Engineer: The target is a MOSC domain-containing protein from Alteromonadaceae, possibly just one domain of it.

Target sequence: MSATFTVNALFAGKPQPLGPRGAPSSIVKTSVEKLTVHTDRTDEDEQANKRLHGGPEKVLHQFNPTNYLTLRKHFPEGEFSLGSIGENISVEGMDDATVYIGDIWKFGDVELQVSAPRAPCNKISHRFGIPNLDRFVGERGITGWYYRVIKTGTINVGDEVTLLHREDDTVNVHTLMQCAHTKADKALAQKLAKLEPLDDEWRGKCQKIAGKVADK

The starting design, a 92-residue minibinder: GVFDKEFLVELENIAERIAEKHGVNEDDVDSAAASGGRAVVEWVEKNIDSPDDADEEEAFKVFEKNVFLVDEEVARDLFKDFLEAYRRKMRQ

Co-folded model of the target and the binder:
């Protein structure tokens, strides 16, 4: 079943000091009209630590703009707006509960594959001076997700977004985050540990959860 | 309070060291230190006079219940270093 959406907004940024040690972070971003997407990067966005928050498996981050309503409700002092948690892509109608690991989505001429949830990062708590903001995002499974790049090109604000491929046996981003956070469903964790389009780091997390069940 | 800039710098240093030791993502460990550590501090402040008085296993259960995306082995090492730092902070 095909779904069609539209790119609502795009964001990019450069590394700047953040947090108690002043570690570089590109979580602070500004709106851009386009992203020039290569296999392992974009021209407009610069990742501060590709090993931890980037690289070819995690080139772009997307966050459902509706979740900013939840953030503003629970943390009105933050005054959150689109781009606040460092996402590159905002598309109304795409959500952690309706987007699946391994999905290939077409953004204009660019093709992106969902590779992982975005793990909560304490840097968002530091940016806004709100303790445990990252925990709140993680607990609710409203983290957003990363893409790897399948086909390069340019994404523009206003581009059509359509689903090209969904794996027969996969889970949505929200379900994966809940599995990883609760560690309660070890059978699901074992399935996720073998889910080939899922990022290796996340498969490893799931294998550790599942390993206790496999040992009976 | 307990989470002044000096202590937060120490927690980030602990998280980096623990993440390197276990070969895991430093951001996951840093988030665990923050959430688990705040839960332990809150528990101590409500229930006893000092972290020096805390039963280690009871405090670890509080810590572990409030950390995510790290396994138990990482959580235990992190907790040990966190508790030592917290106790040291409060003795000052």
């Amino acid at each position: 079943m095909s779904a069609t959406f539209t790119v609502n907004a795009l964001f990019a940024g450069k590394p700047q000091p953040l947090g108690p040690r002043g570690a570089p972070s590109s979580i602070v971003k500004t709106s851009v009209e386009k992203l020039t997407v290569h296999t392992d990067r974009t021209d407009e966005d610069e990742q501060a630590n590709k090993r931890l928050h980037g690289g070819p498996e995690k080139v772009l981050h997307q966050f459902n703009p509706t979740n900013y309503l939840t953030l503003r409700k629970h943390f009105p002092e933050g005054e959150f707006s689109l781009g606040s948690i460092g996402e590159n892509i905002s598309v109304e109608g795409m959500d952690d509960a309706t987007v699946y690991i391994g999905d290939i989505w077409k953004f204009g001429d660019v093709e992106l594959q969902v590779s992982a949830p975005r793990a909560p990062c304490n840097k968002i708590s530091h940016r806004f001076g709100i303790p445990n903001l990252d925990r709140f995002v993680g607990e609710r499974g409203i983290t957003g997700w990363y893409y790897r790049v399948i086909k390069t090109g340019t994404i523009n604000v206003g581009d059509e977004v359509t689903l090209l491929h969904r794996e027969d046996d996969t889970v949505n981003v929200h379900t994966l985050m809940q599995c990883a956070h609760t560690k309660a469903d070890k059978a699901l964790a074992q399935k996720l540990a073998k889910l080939e389009p899922l990022d290796d780091e996340w498969r490893g997390k799931c294998q550790k959860i599942a390993g206790k069940v496999a040992d009976k | 309070g307990v989470f002044d800039k000096e202590f937060l710098v120490e927690l980030e240093n602990i998280a980096e060291r623990i993440a390197e030791k276990h070969g895991v993502n430093e951001d996951d460990v840093d988030s665990a230190a923050a959430s688990g550590g705040r839960a332990v501090v809150e528990w101590v402040e409500k229930n006893i006079d000092s972290p020096d008085d805390a039963d280690e296993e009871e405090a670890f259960k509080v810590f572990e219940k409030n950390v995510f995306l790290v396994d138990e082995e990482v959580a235990r090492d992190l907790f040990k270093d966190f508790l030592e730092a917290y106790r040291r902070k409060m003795r000052q």

How does it sit?

Analyst: All structures and outcomes here are computed, and none is measured. The binder's first helix lies against the target's Pro20 and Arg21. Its second helix meets target residues including His53, Asn122, Lys123 and Asp134. A later binder loop sets Leu69 against the target's Met177, Ala180 and Trp202.

Engineer: Each trial makes one swap in the binder, judged against the current lead, initially the starting design. Loop residue Asn25 rests on the target's Leu52 and Glu201 and hydrogen-bonds to the latter. Could asparagine 25 to leucine boost predicted binding?

Analyst: No, predicted binding falls sharply. The model cannot place this variant with confidence, so its contacts are uncertain. Leucine's side chain cannot hydrogen-bond, which may be the cost.

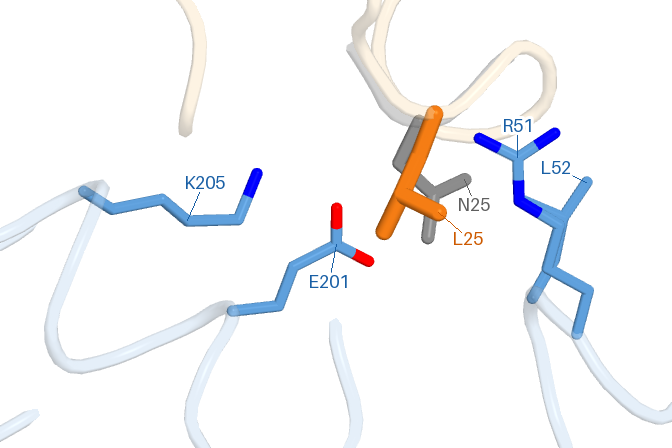
Asparagine 25 to leucine, with the old side chain gray, the new one orange, and target residues, including Leu52 and Glu201, blue. The close-ups each come from a single predicted structure, whose polar contacts are dashed; a bond that most other predictions lack is treated as absent in the text.

Engineer: Leu8, in the first helix, leans on the target's Pro20. Is weaker binding predicted for leucine 8 to glutamate?

Analyst: No, better binding is predicted, and this becomes the current lead. Glu8 still leans on Pro20, while the binder's Glu12 loses a hydrogen bond to target His126 and its Leu69 leaves target Ala119. These contacts don't explain the gain.

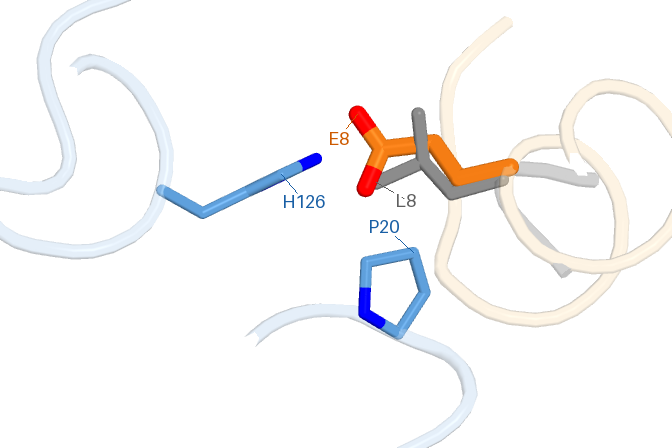
Leucine 8 to glutamate, with target Pro20 and His126.

Engineer: Loop residue Phe68 lies against the target's Arg135 and His181. Briefly, phenylalanine 68 to tyrosine and binding?

Analyst: Little predicted effect, so the lead stands. Tyrosine keeps both contacts and hydrogen-bonds to target Glu139, but the binder's Asn66 stops resting on Arg135. The changes may offset each other.

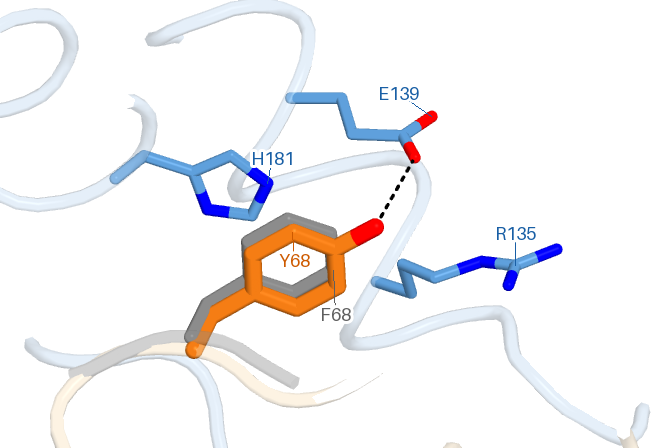
Phenylalanine 68 to tyrosine, with target Arg135, Glu139 and His181.

Engineer: In the current lead, Asn25 touches target Leu52 and hydrogen-bonds to its backbone and to Glu201. What is your verdict on asparagine 25 to methionine?

Analyst: Unfavourable; predicted binding drops steeply. Methionine touches both target residues but makes neither hydrogen bond. Nonpolar contact apparently cannot replace the amide's polar links.

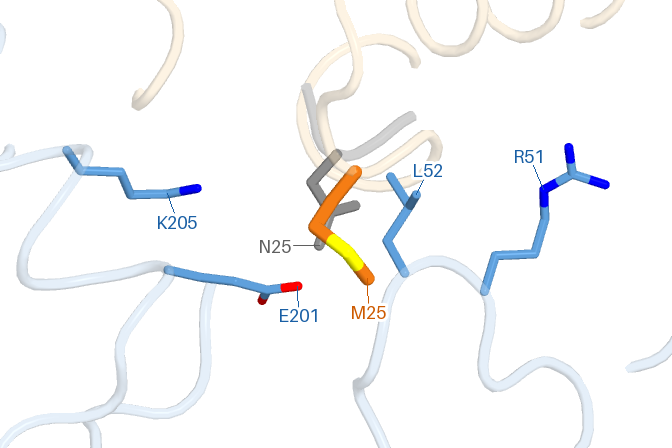
Asparagine 25 to methionine, with target Arg51, Leu52, Glu201 and Lys205.

Engineer: Arg38, in the second helix, rests on the target's Pro131. Does arginine 38 to glutamine lose predicted affinity?

Analyst: Yes, predicted affinity is lost. Glutamine leaves Pro131 and only grazes target Asn132. Arginine's long side chain probably supplies the reach needed to cover the proline ring.

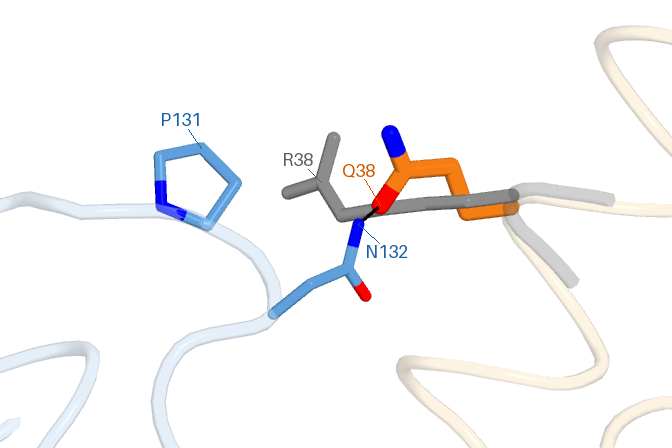
Arginine 38 to glutamine, with target Pro131 and Asn132.

Engineer: Glu12, in the first helix, lies against target Pro20 and Arg21, forming a salt bridge with the arginine. Could glutamate 12 to aspartate boost computed binding?

Analyst: No, it is predicted to reduce binding. Aspartate keeps those contacts, and the binder's Asp30 and Ser31 even add contacts with target Asn122 and Pro120, respectively. The loss isn't evident from the contacts, though a side chain one carbon shorter may pair less comfortably with Arg21.

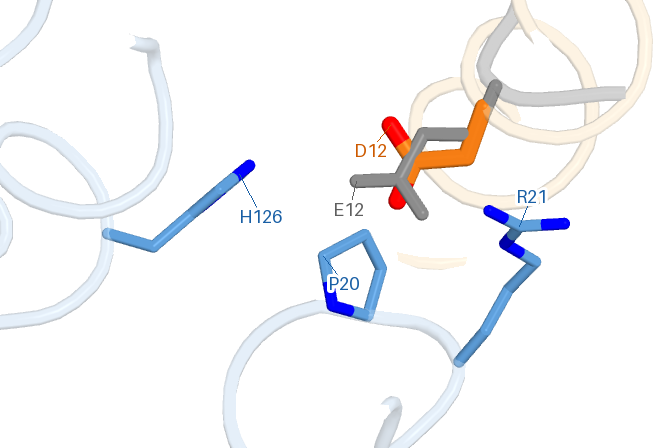
Glutamate 12 to aspartate, with target Pro20, Arg21 and His126.

Engineer: Lys5, early in the first helix, just brushes the target's Pro20. Would you expect lysine 5 to valine to bind less well?

Analyst: No, comparable binding is expected, and the lead is unchanged. Valine is equally distant, suggesting a peripheral position. Elsewhere, the binder's Leu69 regains target Ala119, while its Asp30 loses a hydrogen bond to target Asn122.

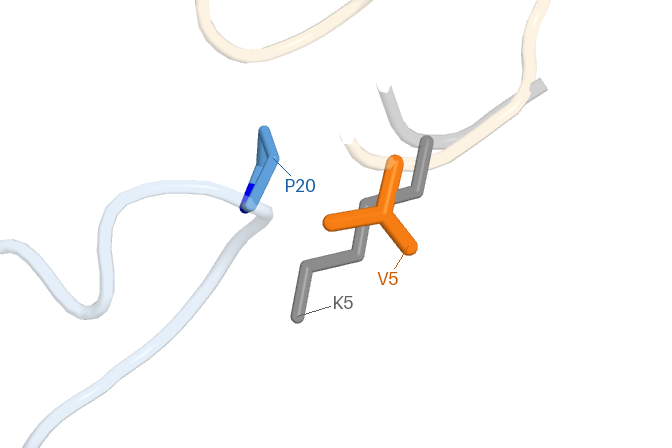
Lysine 5 to valine, with target Pro20.

Engineer: Val9, a helical turn along, nestles against target Pro20 and Arg21. In short, what does valine 9 to histidine do?

Analyst: It impairs predicted binding. Histidine loses Arg21 and scarcely reaches Pro20. A compact nonpolar side chain seems to fit this target loop better than a larger, polar ring.

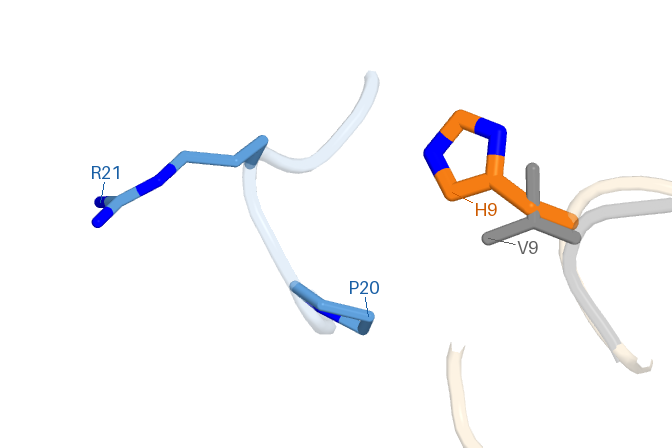
Valine 9 to histidine, with target Pro20 and Arg21.

Engineer: Back to Asn25, with its hydrogen bonds to target Glu201 and the Leu52 backbone. How do you judge asparagine 25 to alanine?

Analyst: Unfavourable; computed binding goes far down. Alanine hardly meets either partner, and contacts shift around the binder's Phe68 and Leu69. Since a small replacement suffers as the larger ones do, the missing hydrogen bonds are a likelier cause than crowding.

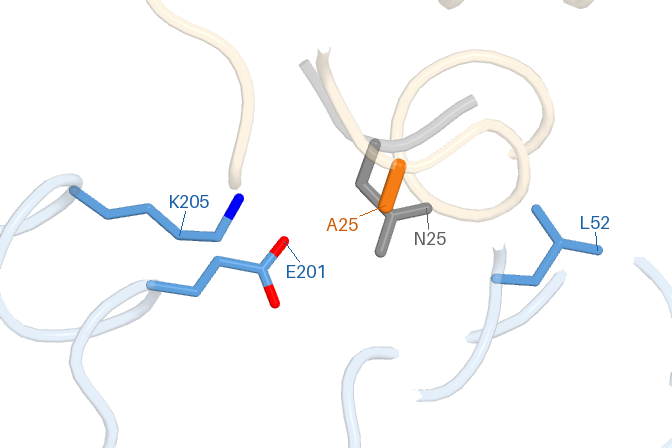
Asparagine 25 to alanine, with target Leu52, Glu201 and Lys205.

Engineer: The lead still has Arg38 on target Pro131. Does arginine 38 to alanine cost modelled affinity?

Analyst: Yes, the modelled affinity falls. Alanine makes no lasting contact with the target, consistent with this position needing reach.

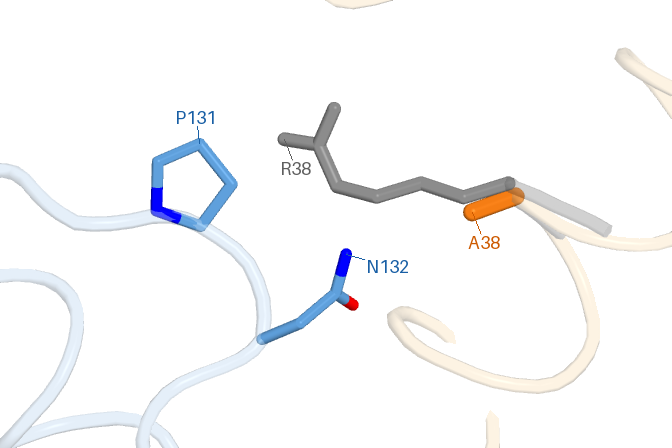
Arginine 38 to alanine, with target Pro131 and Asn132.

Engineer: Ser31, in the second helix, hydrogen-bonds to the target's Asp134 and the backbone of Asn122. Could serine 31 to valine strengthen predicted binding?

Analyst: No, binding is expected to weaken. Valine rests on target Cys121 but has no hydroxyl for those bonds. The binder's Asp27 also loses its salt bridge to target Lys123, and its Asp30 the bond to Asn122. A few contacts form elsewhere, but they apparently don't compensate for disturbing this polar cluster.

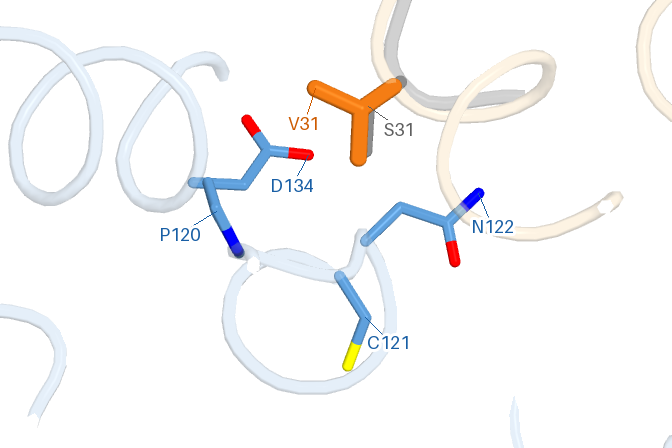
Serine 31 to valine, with target Pro120, Cys121, Asn122 and Asp134.

Engineer: Is weaker binding expected from arginine 38 to tyrosine, again at the contact with target Pro131?

Analyst: Yes, weaker binding is predicted. Aromatic rings often stack on proline, but this one misses Pro131 and only skims target Asn132. Size alone seems insufficient without arginine's flexibility or charge.

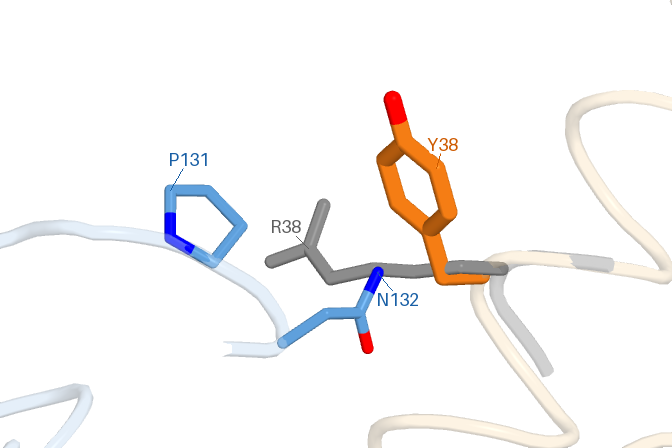
Arginine 38 to tyrosine, with target Pro131 and Asn132.

Engineer: Phe68 still sits against target Arg135 and His181. Briefly, phenylalanine 68 to glycine?

Analyst: It improves predicted binding and becomes the current lead, carrying Glu8 with it. The backbone of Gly68 hydrogen-bonds to target Lys183. The binder's Leu69 gains target Ala119 and His181, and its Ser35 gains Arg135, although its Ser31 loses the bond to the Asn122 backbone. Removing the ring, which tyrosine retains, may let the loop settle closer.

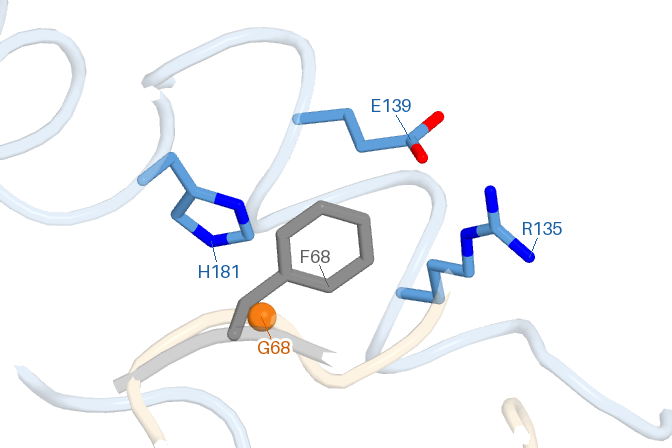
Phenylalanine 68 to glycine, with target Arg135, Glu139 and His181.

Engineer: In this lead, Glu12 still touches target Pro20 and pairs with Arg21. What is the verdict on glutamate 12 to aspartate now?

Analyst: Unfavourable; predicted binding goes down, this time by a large margin. Aspartate again keeps the contacts, so they don't account for the drop. Losses in both backgrounds suggest that length matters as well as charge.

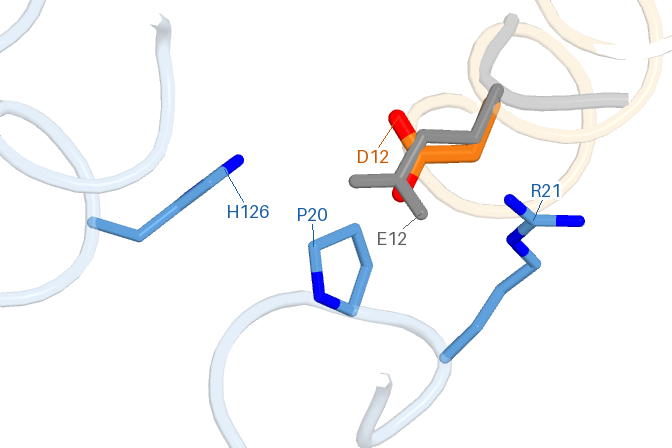
Glutamate 12 to aspartate in the Gly68 design, with target Pro20, Arg21 and His126.

Engineer: Arg38 also keeps its place on target Pro131. With Gly68 present, does arginine 38 to glutamine lose computed affinity?

Analyst: Yes, affinity is predicted to fall. Glutamine again gives up Pro131 for a faint touch on target Asn132, so the preference for arginine appears to survive the loop change.

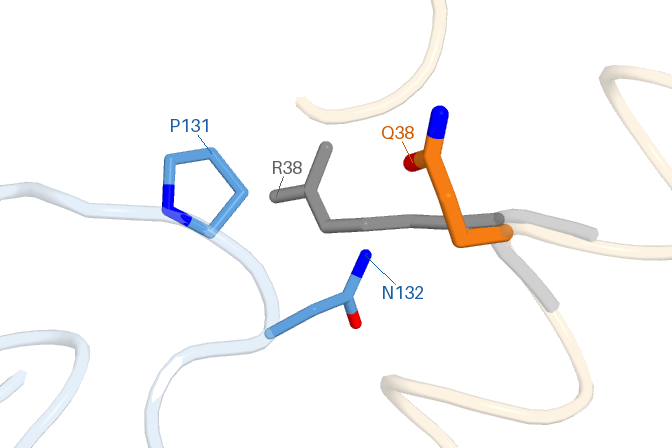
Arginine 38 to glutamine in the Gly68 design, with target Pro131 and Asn132.

Engineer: Glu26, at the start of the second helix, forms a salt bridge with target Arg21 and touches Leu52. Could glutamate 26 to arginine boost modelled binding?

Analyst: No, it lowers predicted binding. The Leu52 contact remains, but a positive charge now sits near Arg21, probably turning attraction into repulsion.

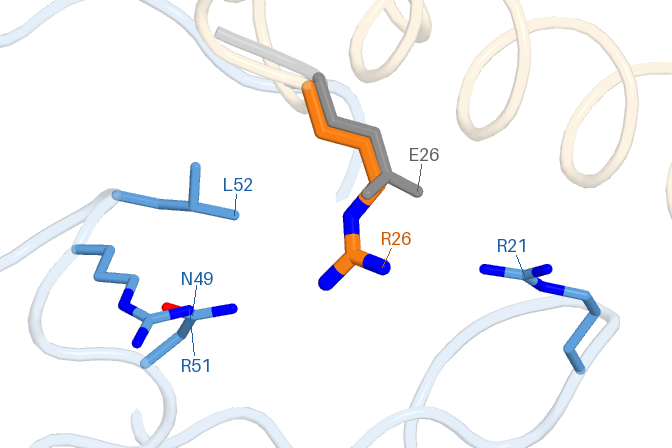
Glutamate 26 to arginine, with target Arg21 and Leu52.

Engineer: At that same salt bridge to target Arg21, would you expect glutamate 26 to lysine to bind less well than the lead?

Analyst: Yes, weaker binding is expected. Lysine also keeps Leu52 and puts like charges together, and a new contact between the binder's Leu69 and target Lys205 doesn't make up for it. Both swaps point to charge as the cause.

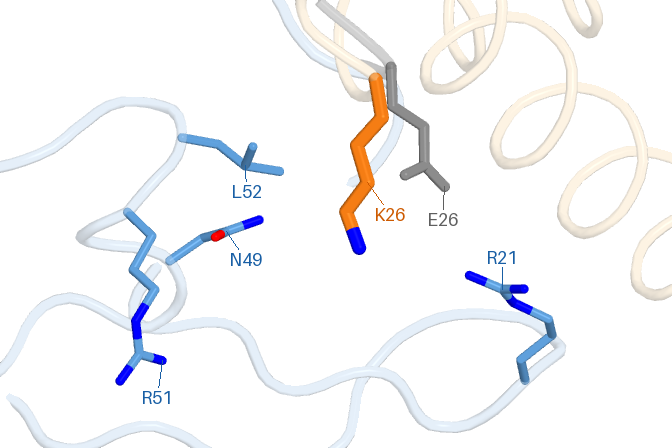
Glutamate 26 to lysine, with target Arg21 and Leu52.

Engineer: Ser35, in the second helix, rests on the target's Arg135. In brief, serine 35 to asparagine?

Analyst: Predicted binding stays about level, so the swap isn't kept. Asparagine holds Arg135 and adds a hydrogen bond to target Asp134, while the binder's Leu69 reaches target Lys205. The new bond may merely replace one with water.

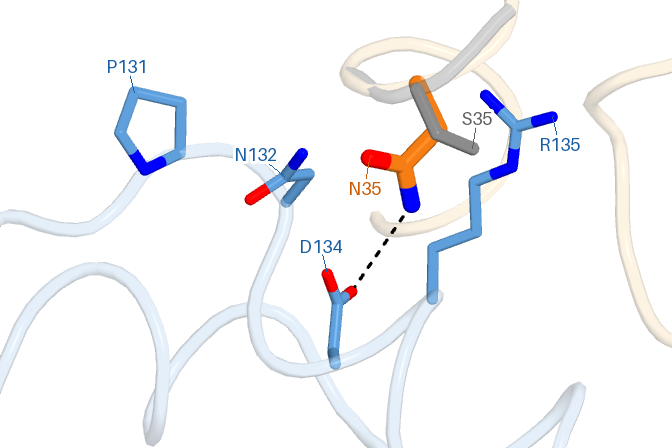
Serine 35 to asparagine, with target Pro131, Asn132, Asp134 and Arg135.

Engineer: Which design comes out best overall?

Analyst: The one combining leucine 8 to glutamate with phenylalanine 68 to glycine. It is predicted to bind better than the start, with a confidently modelled interface.

Final sequence: GVFDKEFEVELENIAERIAEKHGVNEDDVDSAAASGGRAVVEWVEKNIDSPDDADEEEAFKVFEKNVGLVDEEVARDLFKDFLEAYRRKMRQ

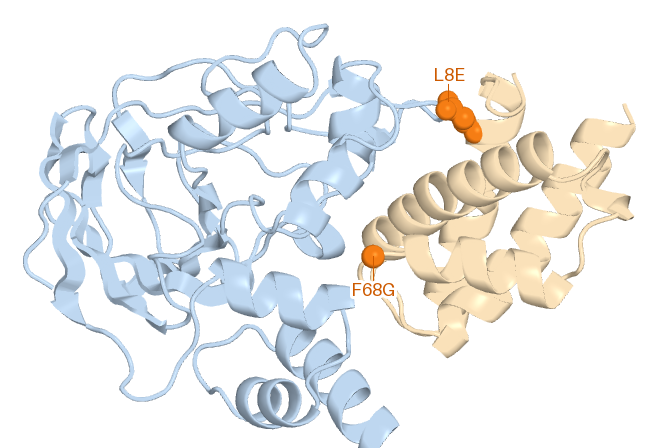
The final complex, with the target pale blue, the binder pale orange, and side chains that differ from the start as orange spheres.

Engineer: So what does this target want from a binder?

Analyst: Around the target's Pro20 and Arg21, the predictions favor compact valine at binder position 9 and glutamates at 8, 12 and 26, the latter two pairing with Arg21. They favor asparagine at 25 for hydrogen bonding to target Glu201, serine at 31 for target Asp134, and arginine at 38 to reach target Pro131. At 68 they favor glycine, with the binder's Leu69 against the target's Ala119, Ala180, His181 and Trp202, though Leu69 itself is untested. Positions 5 and 35 tolerate the one swap tried at each.

The predictions argue most strongly against nonpolar replacements at 25 and a shorter acid at 12. They also disfavor positive charge at 26, histidine at 9, valine at 31 and giving up arginine at 38. An added hydrogen bond alone, as with tyrosine at 68 or asparagine at 35, need not improve predicted binding.